Interviewer: The target is ribosome-binding factor A from Flexistipes: MQKGGYRDRRVAELLRQEISKLAEFSIKDPRVSGAVIVKVNVTKDLSLARVYVRSMFEDNLDEVLEGLKSSTGFIISQLNKKIRIRKIPDLEFIKDDTIEVASRIEELIEEIHKSDERNN

The starting design is an 82-residue minibinder: MSEKEREEAIENFLEAFEKVLIKKGDELFDSPKEKYKKGILKLLEEMGFSKEDREYILEEIVDMVEDGKEDPEFLEKVKKAR

Structure prediction before any mutation:
Amino acid sequence: MQKGGYRDRRVAELLRQEISKLAEFSIKDPRVSGAVIVKVNVTKDLSLARVYVRSMFEDNLDEVLEGLKSSTGFIISQLNKKIRIRKIPDLEFIKDDTIEVASRIEELIEEIHKSDERNN
Amino acid sequence: MSEKEREEAIENFLEAFEKVLIKKGDELFDSPKEKYKKGILKLLEEMGFSKEDREYILEEIVDMVEDGKEDPEFLEKVKKAR
Repeated sequence: MQKGGYRDRRVAELLRQEISKLAEFSIKDPRVSGAVIVKVNVTKDLSLARVYVRSMFEDNLDEVLEGLKSSTGFIISQLNKKIRIRKIPDLEFIKDDTIEVASRIEELIEEIHKSDERNN
Repeated sequence: MSEKEREEAIENFLEAFEKVLIKKGDELFDSPKEKYKKGILKLLEEMGFSKEDREYILEEIVDMVEDGKEDPEFLEKVKKAR
């Protein structure tokens, strides 16, 4: 049973936290205003981190992603100063729709549950 | 849609489902397998997954639910998340 996965999750959560702080307090590009870093997935060799992003505001997520992409060099530079890990991965910023997906799944489970109660 | 975008959508759904299962798994564990499979398949179709991807996702989800019912560590997570 492979238990090394906790290392990847720990690095991913650390990156999520630090990138969130940078987006809120350090990146000056106004396009990143309202960026929410939802989660980070990191490849096993630490070569790539997929950073899932949502916006607090309607209809500006594309601009938020562009601002984050434009700021990648600054972000990596800051992460190198703050985080002691074997290597800082390259960053890829991706739209997150996980909350919408989770809501639809919850509705499905609730509908199934109601149906089960009626039969009893 | 690129292969990368397709793989990301699949991963995103599976992760979202696992999180919801931890929160609400007891509401689903008592449901017959064929009932929740039918509901999940319908949802995947509505979300636009291809037939091949729907079959893959469904199998992963069924494994997740059925294995979770019998895994003491997972059941403890479900109880604590409540």

What does the site look like?

Designer: A target helix presents hydrophobic Val101, Ala102, Ile105, Leu108, Ile109 and Ile112, bordered by charged residues. Nearby strands carry Lys39, Asn41, Arg50 and Tyr52, and an N-terminal loop carries Arg7 and Arg9. Every structure and every effect on binding here comes from computation, not experiment.

Interviewer: The first binder mutant combines Ala16Trp and Leu43Asp. What happens?

Designer: It is predicted to impair binding severely, and no reliable pose emerges. Binder Ala16 originally sits against target Val101 and Ala102, and Leu43 against target Arg104, Ile105 and Leu108. Tryptophan may crowd a tight spot, while aspartate brings charge to a hydrophobic surface. Either could be responsible.

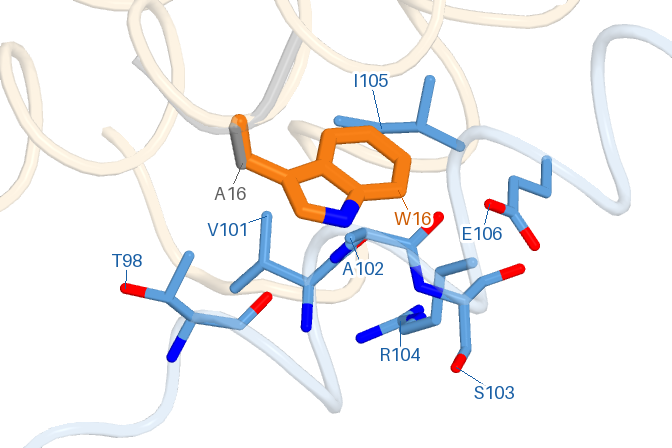
Ala16Trp overlaid on the earlier pose near target Val101, Ala102 and Ile105, with the old side chain gray, the new one orange and target residues blue. In every panel, a dashed line is a polar contact in that particular model; the discussion ignores those that don't recur across predictions.

Interviewer: What about Glu8Asp with Ile57Leu?

Designer: These are predicted to improve binding, and this mutant becomes the current lead. In binder helix 1, Glu8 forms a salt bridge with target Arg50. Asp8 keeps it, adds another to Arg7, and hydrogen-bonds to Asn41 and Tyr52. The shorter acid seems to fit this polar patch better. Binder position 57 makes no lasting contact either way, though its contribution isn't isolated.

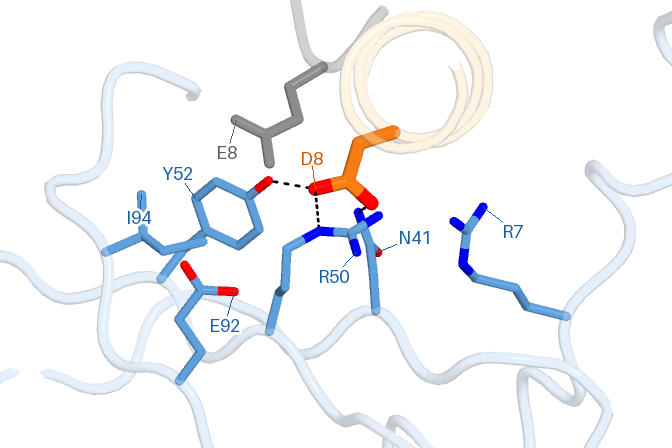
Glu8Asp beside target Arg7, Asn41, Arg50 and Tyr52.

Interviewer: And Glu7Leu with Leu28Ala?

Designer: That pair is predicted to impair binding, leaving the pose uncertain. It removes the acid paired with target Arg7 and shortens the helix 2 leucine covering target Ile109 and Ile112. Both losses plausibly matter.

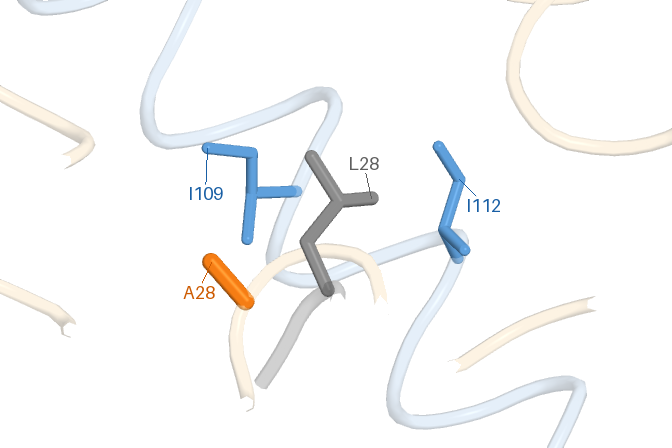
Leu28Ala overlaid on the earlier pose, with target Ile109 and Ile112.

Interviewer: How do Lys24His and Asp53Ile fare?

Designer: They are predicted to impair binding, with no dependable pose. The binder's loop residue Lys24 lies against target Glu106 and pairs with Glu110, which a shorter, mostly neutral histidine may fail to do. Binder Asp53 has no regular target contact, but replacing it could affect the fold.

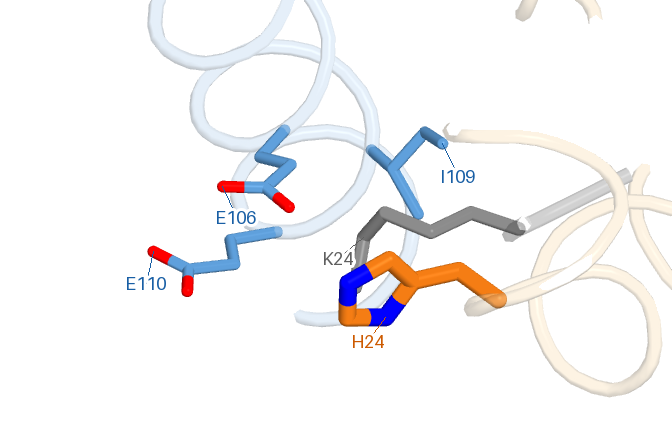
Lys24His near target Glu106, Ile109 and Glu110.

Interviewer: What do Ile10Leu and Glu15Lys do?

Designer: Together they are predicted to impair binding. Binder Glu15 forms salt bridges with target Arg9 and Lys39, whereas Lys15 holds no contact, possibly through repulsion. Binder Asp8 also loses its bridge to Arg50, and Asn12 its hydrogen bond to Lys39. Position 10 stays off the interface.

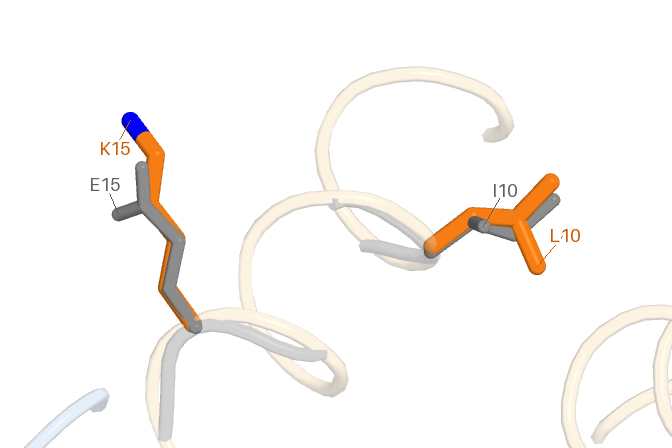
Glu15Lys and Ile10Leu, with the old binder overlaid on the new pose and no target residue close enough to draw.

Interviewer: Take Val20Ser with Lys24Arg.

Designer: Predicted binding is about unchanged, so the current lead stays. Binder Val20 touches target Ala102, Ile105 and Glu106, while serine reaches only Ile105. Arg24 still meets target Glu106 but lacks the Glu110 salt bridge. The contacts don't explain why these losses cost so little.

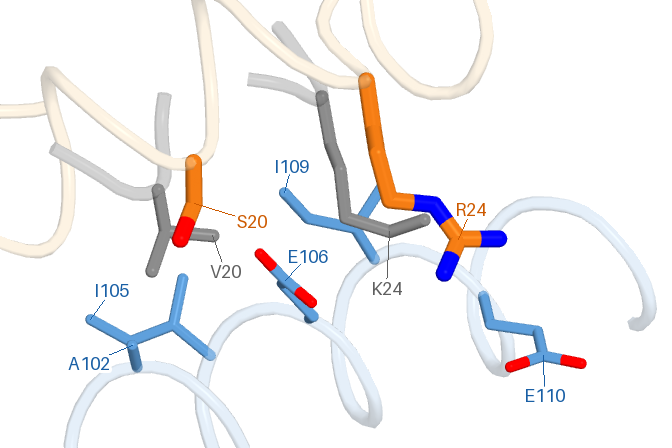
Val20Ser and Lys24Arg alongside target Ala102, Ile105, Glu106 and Glu110.

Interviewer: And Glu7Lys with Val20Lys?

Designer: This mutant is predicted to impair binding, and its placement is unresolved. Binder Lys7 would put a like charge where glutamate pairs with target Arg7. Lys20 would bring a long, charged chain against target Ala102 and Ile105, perhaps harder to accommodate than a small serine.

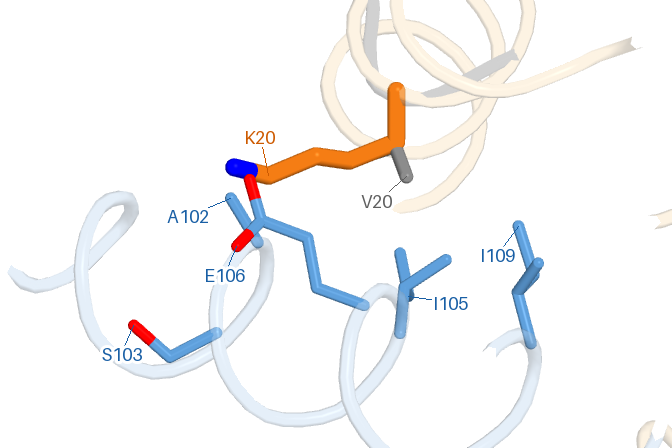
Val20Lys overlaid on the earlier pose near target Ala102, Ile105 and Glu106.

Interviewer: What comes of Glu3Leu and Glu11Gln?

Designer: They leave predicted binding much the same and aren't kept. Binder position 3 has no stable contact in either form. Glu11 only grazes target Arg7, Lys39 and Asn41, so there is apparently little to lose when glutamine disengages.

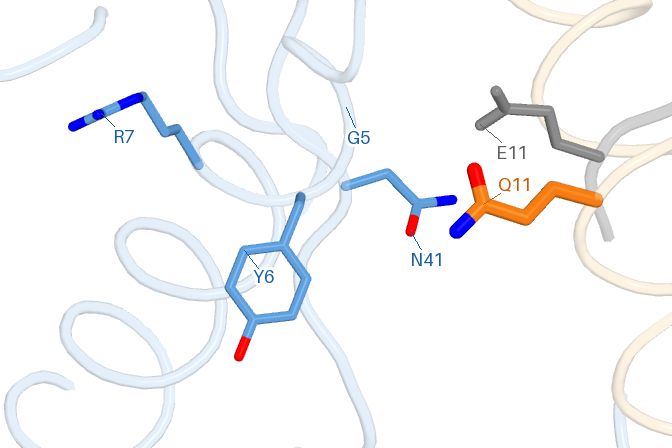
Glu11Gln near target Tyr6, Arg7 and Asn41.

Interviewer: How about Glu15Lys with Leu43Thr?

Designer: The combination is predicted to impair binding, without a trustworthy pose. Lys15 again replaces the acid facing target Arg9 and Lys39. In binder helix 3, the smaller threonine probably covers target Ile105 and Leu108 less well, though its share is unclear.

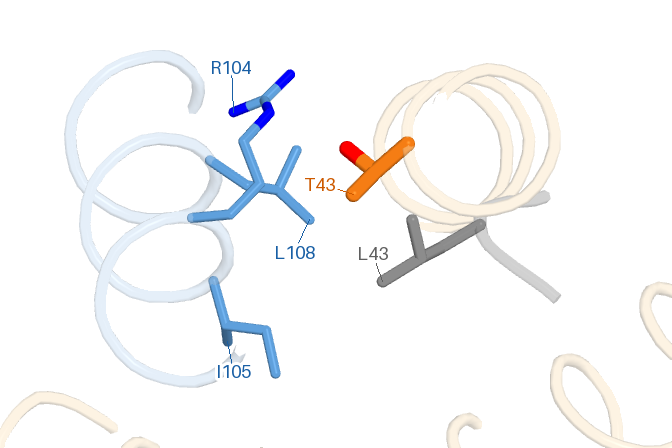
Leu43Thr beside target Arg104, Ile105 and Leu108.

Interviewer: Glu11Asp and Leu28Lys?

Designer: They are predicted to impair binding greatly, and no pose is convincing. Binder Glu11 makes only glancing contacts, so suspicion falls on Lys28, which puts charge where leucine meets target Ile109 and Ile112. That fits the Leu28Ala mutant, although neither substitution appears alone.

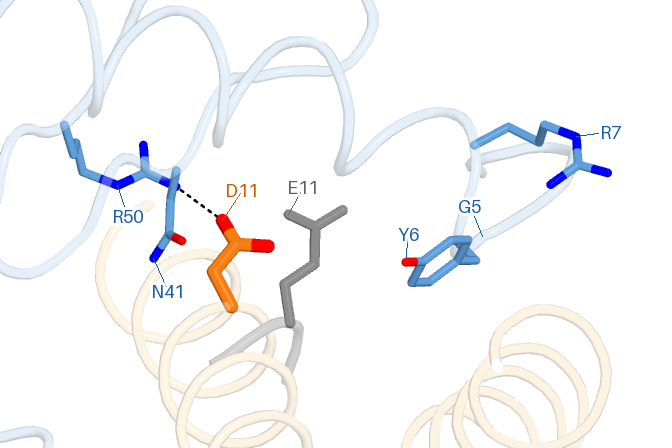
Glu11Asp near target Arg7, Asn41 and Arg50.

Interviewer: What happens with Lys24Arg and Lys35His?

Designer: Binding is predicted to hold roughly level, and the current lead stands. Here binder Arg24 keeps the salt bridge to target Glu110. In helix 3, Lys35 hydrogen-bonds to target Ser115 and pairs with Asp116. Histidine offers a hydrogen bond to Asp116 instead, which seems sufficient.

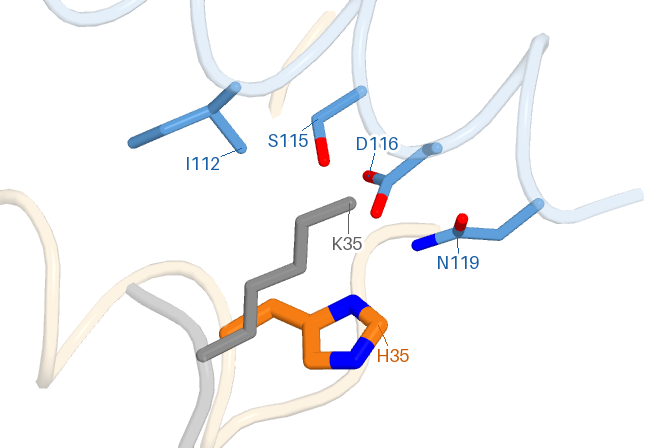
Lys35His with target Ile112, Ser115 and Asp116.

Interviewer: And Glu27Gln with Leu43His?

Designer: Little change in binding is predicted, so neither is adopted. Binder position 27 rests on target His113 either way. His43 gives up target Arg104 and Ile105, but keeps Leu108 and hydrogen-bonds to Glu111. Binder Glu46 loses its Arg104 salt bridge, while Lys35 and Tyr36 gain contacts with target Ser115 and Ile112, respectively. Gains may offset losses.

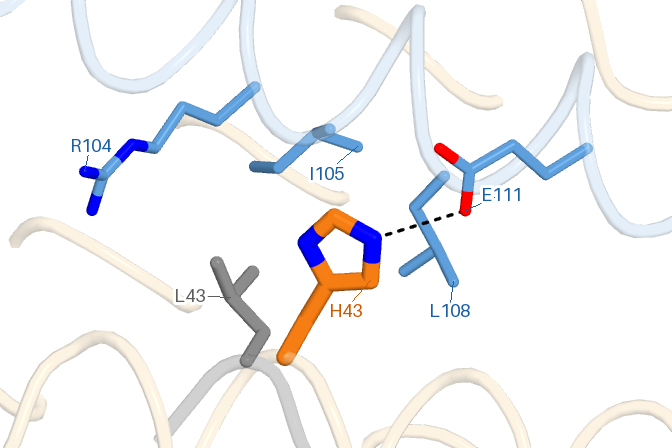
Leu43His among target Arg104, Ile105, Leu108 and Glu111.

Interviewer: What about Glu15Trp with Pro32Asn?

Designer: This pair is predicted to improve binding substantially, and both enter the current lead. Binder Trp15 trades salt bridges to target Arg9 and Lys39 for packing against Lys39 and Thr98. Its broad ring plausibly suits their nonpolar portions. Binder Glu11 now pairs with Lys39 and Lys4 meets target Leu48, although Asn12 loses its Lys39 hydrogen bond. In a binder loop, Asn32 drops proline's faint contact with target Asp116. Tryptophan is the likelier contributor, but it isn't isolated.

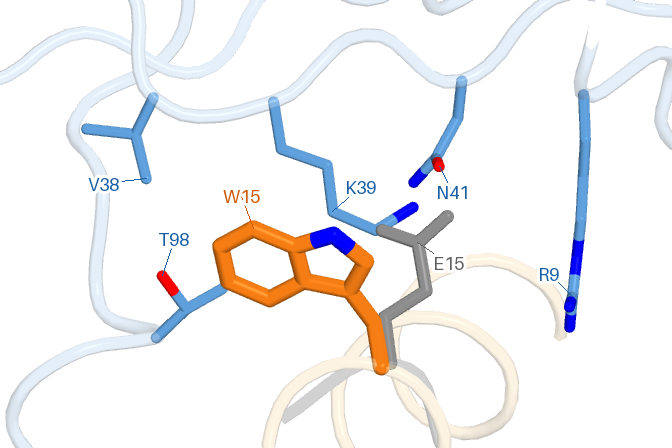
Glu15Trp beside target Arg9, Lys39 and Thr98.

Interviewer: How do Lys4Ser and Lys19Phe fare?

Designer: They are predicted to impair binding. Binder Ser4 exchanges packing against target Leu48 for hydrogen bonds to Arg7 and Arg50. Phe19 brushes target Ala102, where lysine has no lasting contact. The cost may lie elsewhere: binder Asp8 loses packing against Arg50 and Tyr52, and Glu11 its bridge to Lys39.

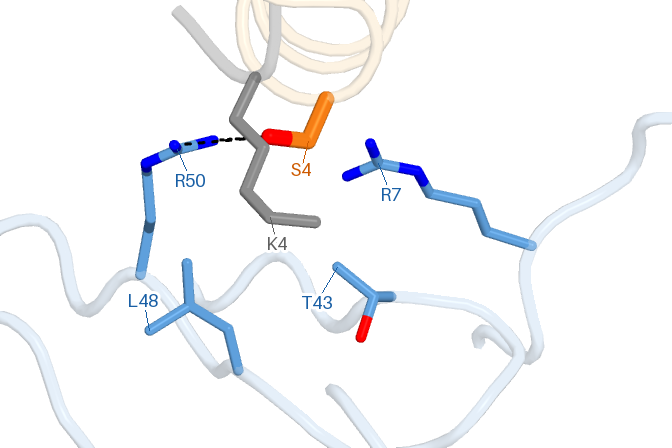
Lys4Ser near target Arg7, Leu48 and Arg50.

Interviewer: And Lys19Phe with Gly68Ala?

Designer: These substitutions are predicted to improve binding, and both join the current lead. Phe19 again only skims target Ala102, and position 68 stays off the interface. Elsewhere, binder Trp15, Val20 and Met47 gain packing against target Arg9, Ile109 and Arg104, respectively, while Lys24 loses some against Glu110. Alanine might steady helix 4, but the direct contacts don't explain the gain.

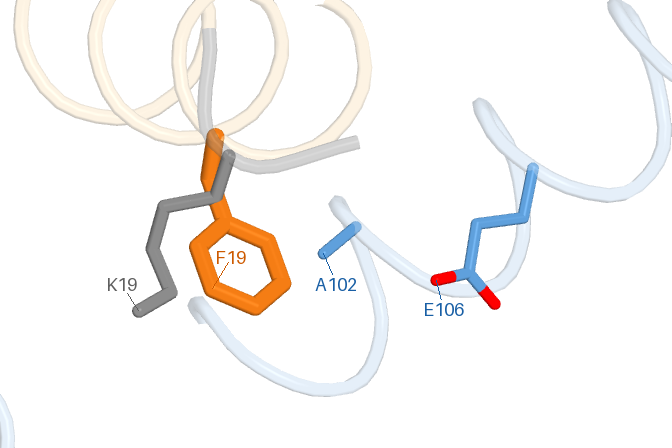
Lys19Phe near target Ala102 and Glu106.

Interviewer: What do Lys23Arg and Tyr56Phe do?

Designer: They are predicted to impair binding sharply. Binder Arg23 preserves the salt bridge to target Glu106. In helix 4, Phe56 lacks the hydroxyl for tyrosine's hydrogen bond to target Arg7 and merely grazes Gln2, making it the likelier cause. Binder Glu11, Trp15 and Val20 also lose contacts with target Lys39, Arg9 and Ile109, respectively.

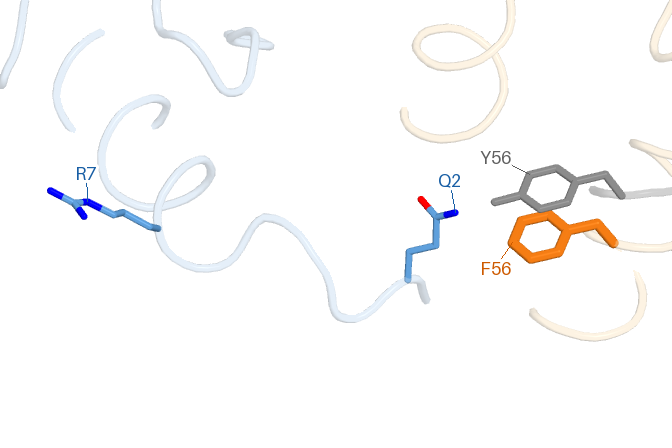
Tyr56Phe with target Gln2 and Arg7.

Interviewer: Take Tyr36Met with Ala81Val.

Designer: That mutant is predicted to impair binding heavily. Binder Met36 covers target Leu108, Ile109 and Ile112, where tyrosine hardly reaches Ile112. However, Ala81 in helix 5 nestles against target Tyr6 and Asp8, with backbone hydrogen bonds to Arg9 and Arg10, and valine retains only a light touch on Arg9. Its branching may prevent that close approach. Binder Glu11 and Trp15 lose Arg9 contacts too.

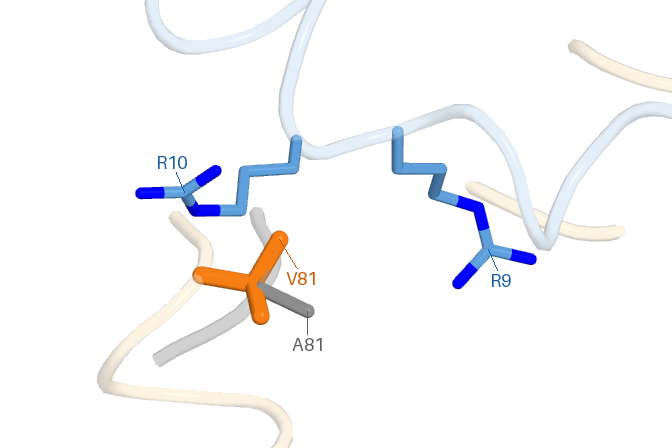
Ala81Val near target Arg9 and Arg10, with the old binder overlaid on the new pose.

Interviewer: And Phe13His with Val78Asp?

Designer: The pair is predicted to impair binding severely, with no credible pose. Binder Phe13 lies against target Val101 and Ile105, and Val78 against target Tyr6. Both substitutions put polar groups into hydrophobic contacts, so either could account for it.

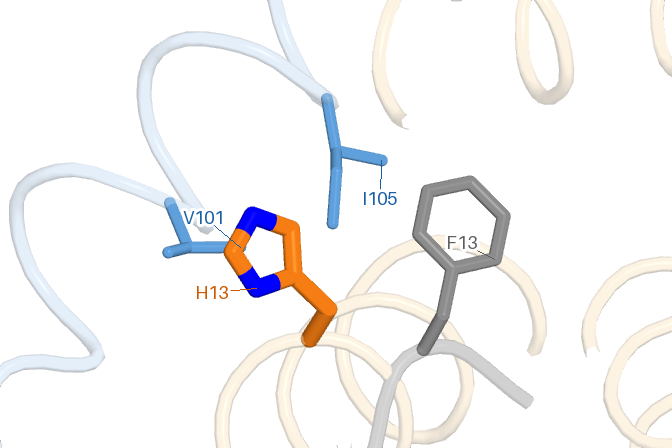
Phe13His beside target Val101 and Ile105.

Interviewer: Which design comes out best overall?

Designer: The one carrying Glu8Asp, Glu15Trp, Lys19Phe, Pro32Asn, Ile57Leu and Gly68Ala. Together they are predicted to improve binding greatly over the start, with a confidently modelled interface. Its sequence is: MSEKEREDAIENFLWAFEFVLIKKGDELFDSNKEKYKKGILKLLEEMGFSKEDREYLLEEIVDMVEDAKEDPEFLEKVKKAR

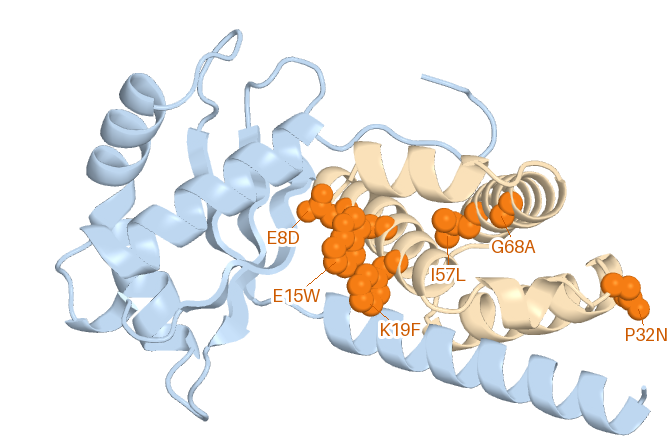
The whole final complex, with the target pale blue, the binder pale orange and side chains that differ from the start as orange spheres.

Interviewer: So what does this target want from a binder?

Designer: The predictions favor hydrophobic cover for the target helix, from binder Phe13, Phe17, Leu28 and a small Ala16. Val20 and Leu43 contribute too, but tolerate serine and histidine, respectively. Against the target's strands, the favored residues are a short acid at binder position 8 and tryptophan at 15. Binder lysines 23, 24 and 35 meet the helix's acidic border, while Tyr56, Val78 and a compact Ala81 hold the target's N-terminal loop.

Because substitutions come in pairs, individual preferences remain inferences. Still, the predictions argue against lysine at binder positions 7, 15 and 20, bulk at 16 or 81, a shortened or charged residue at 28, histidine at 13, aspartate at 43 or 78, and removing the hydroxyl at 56.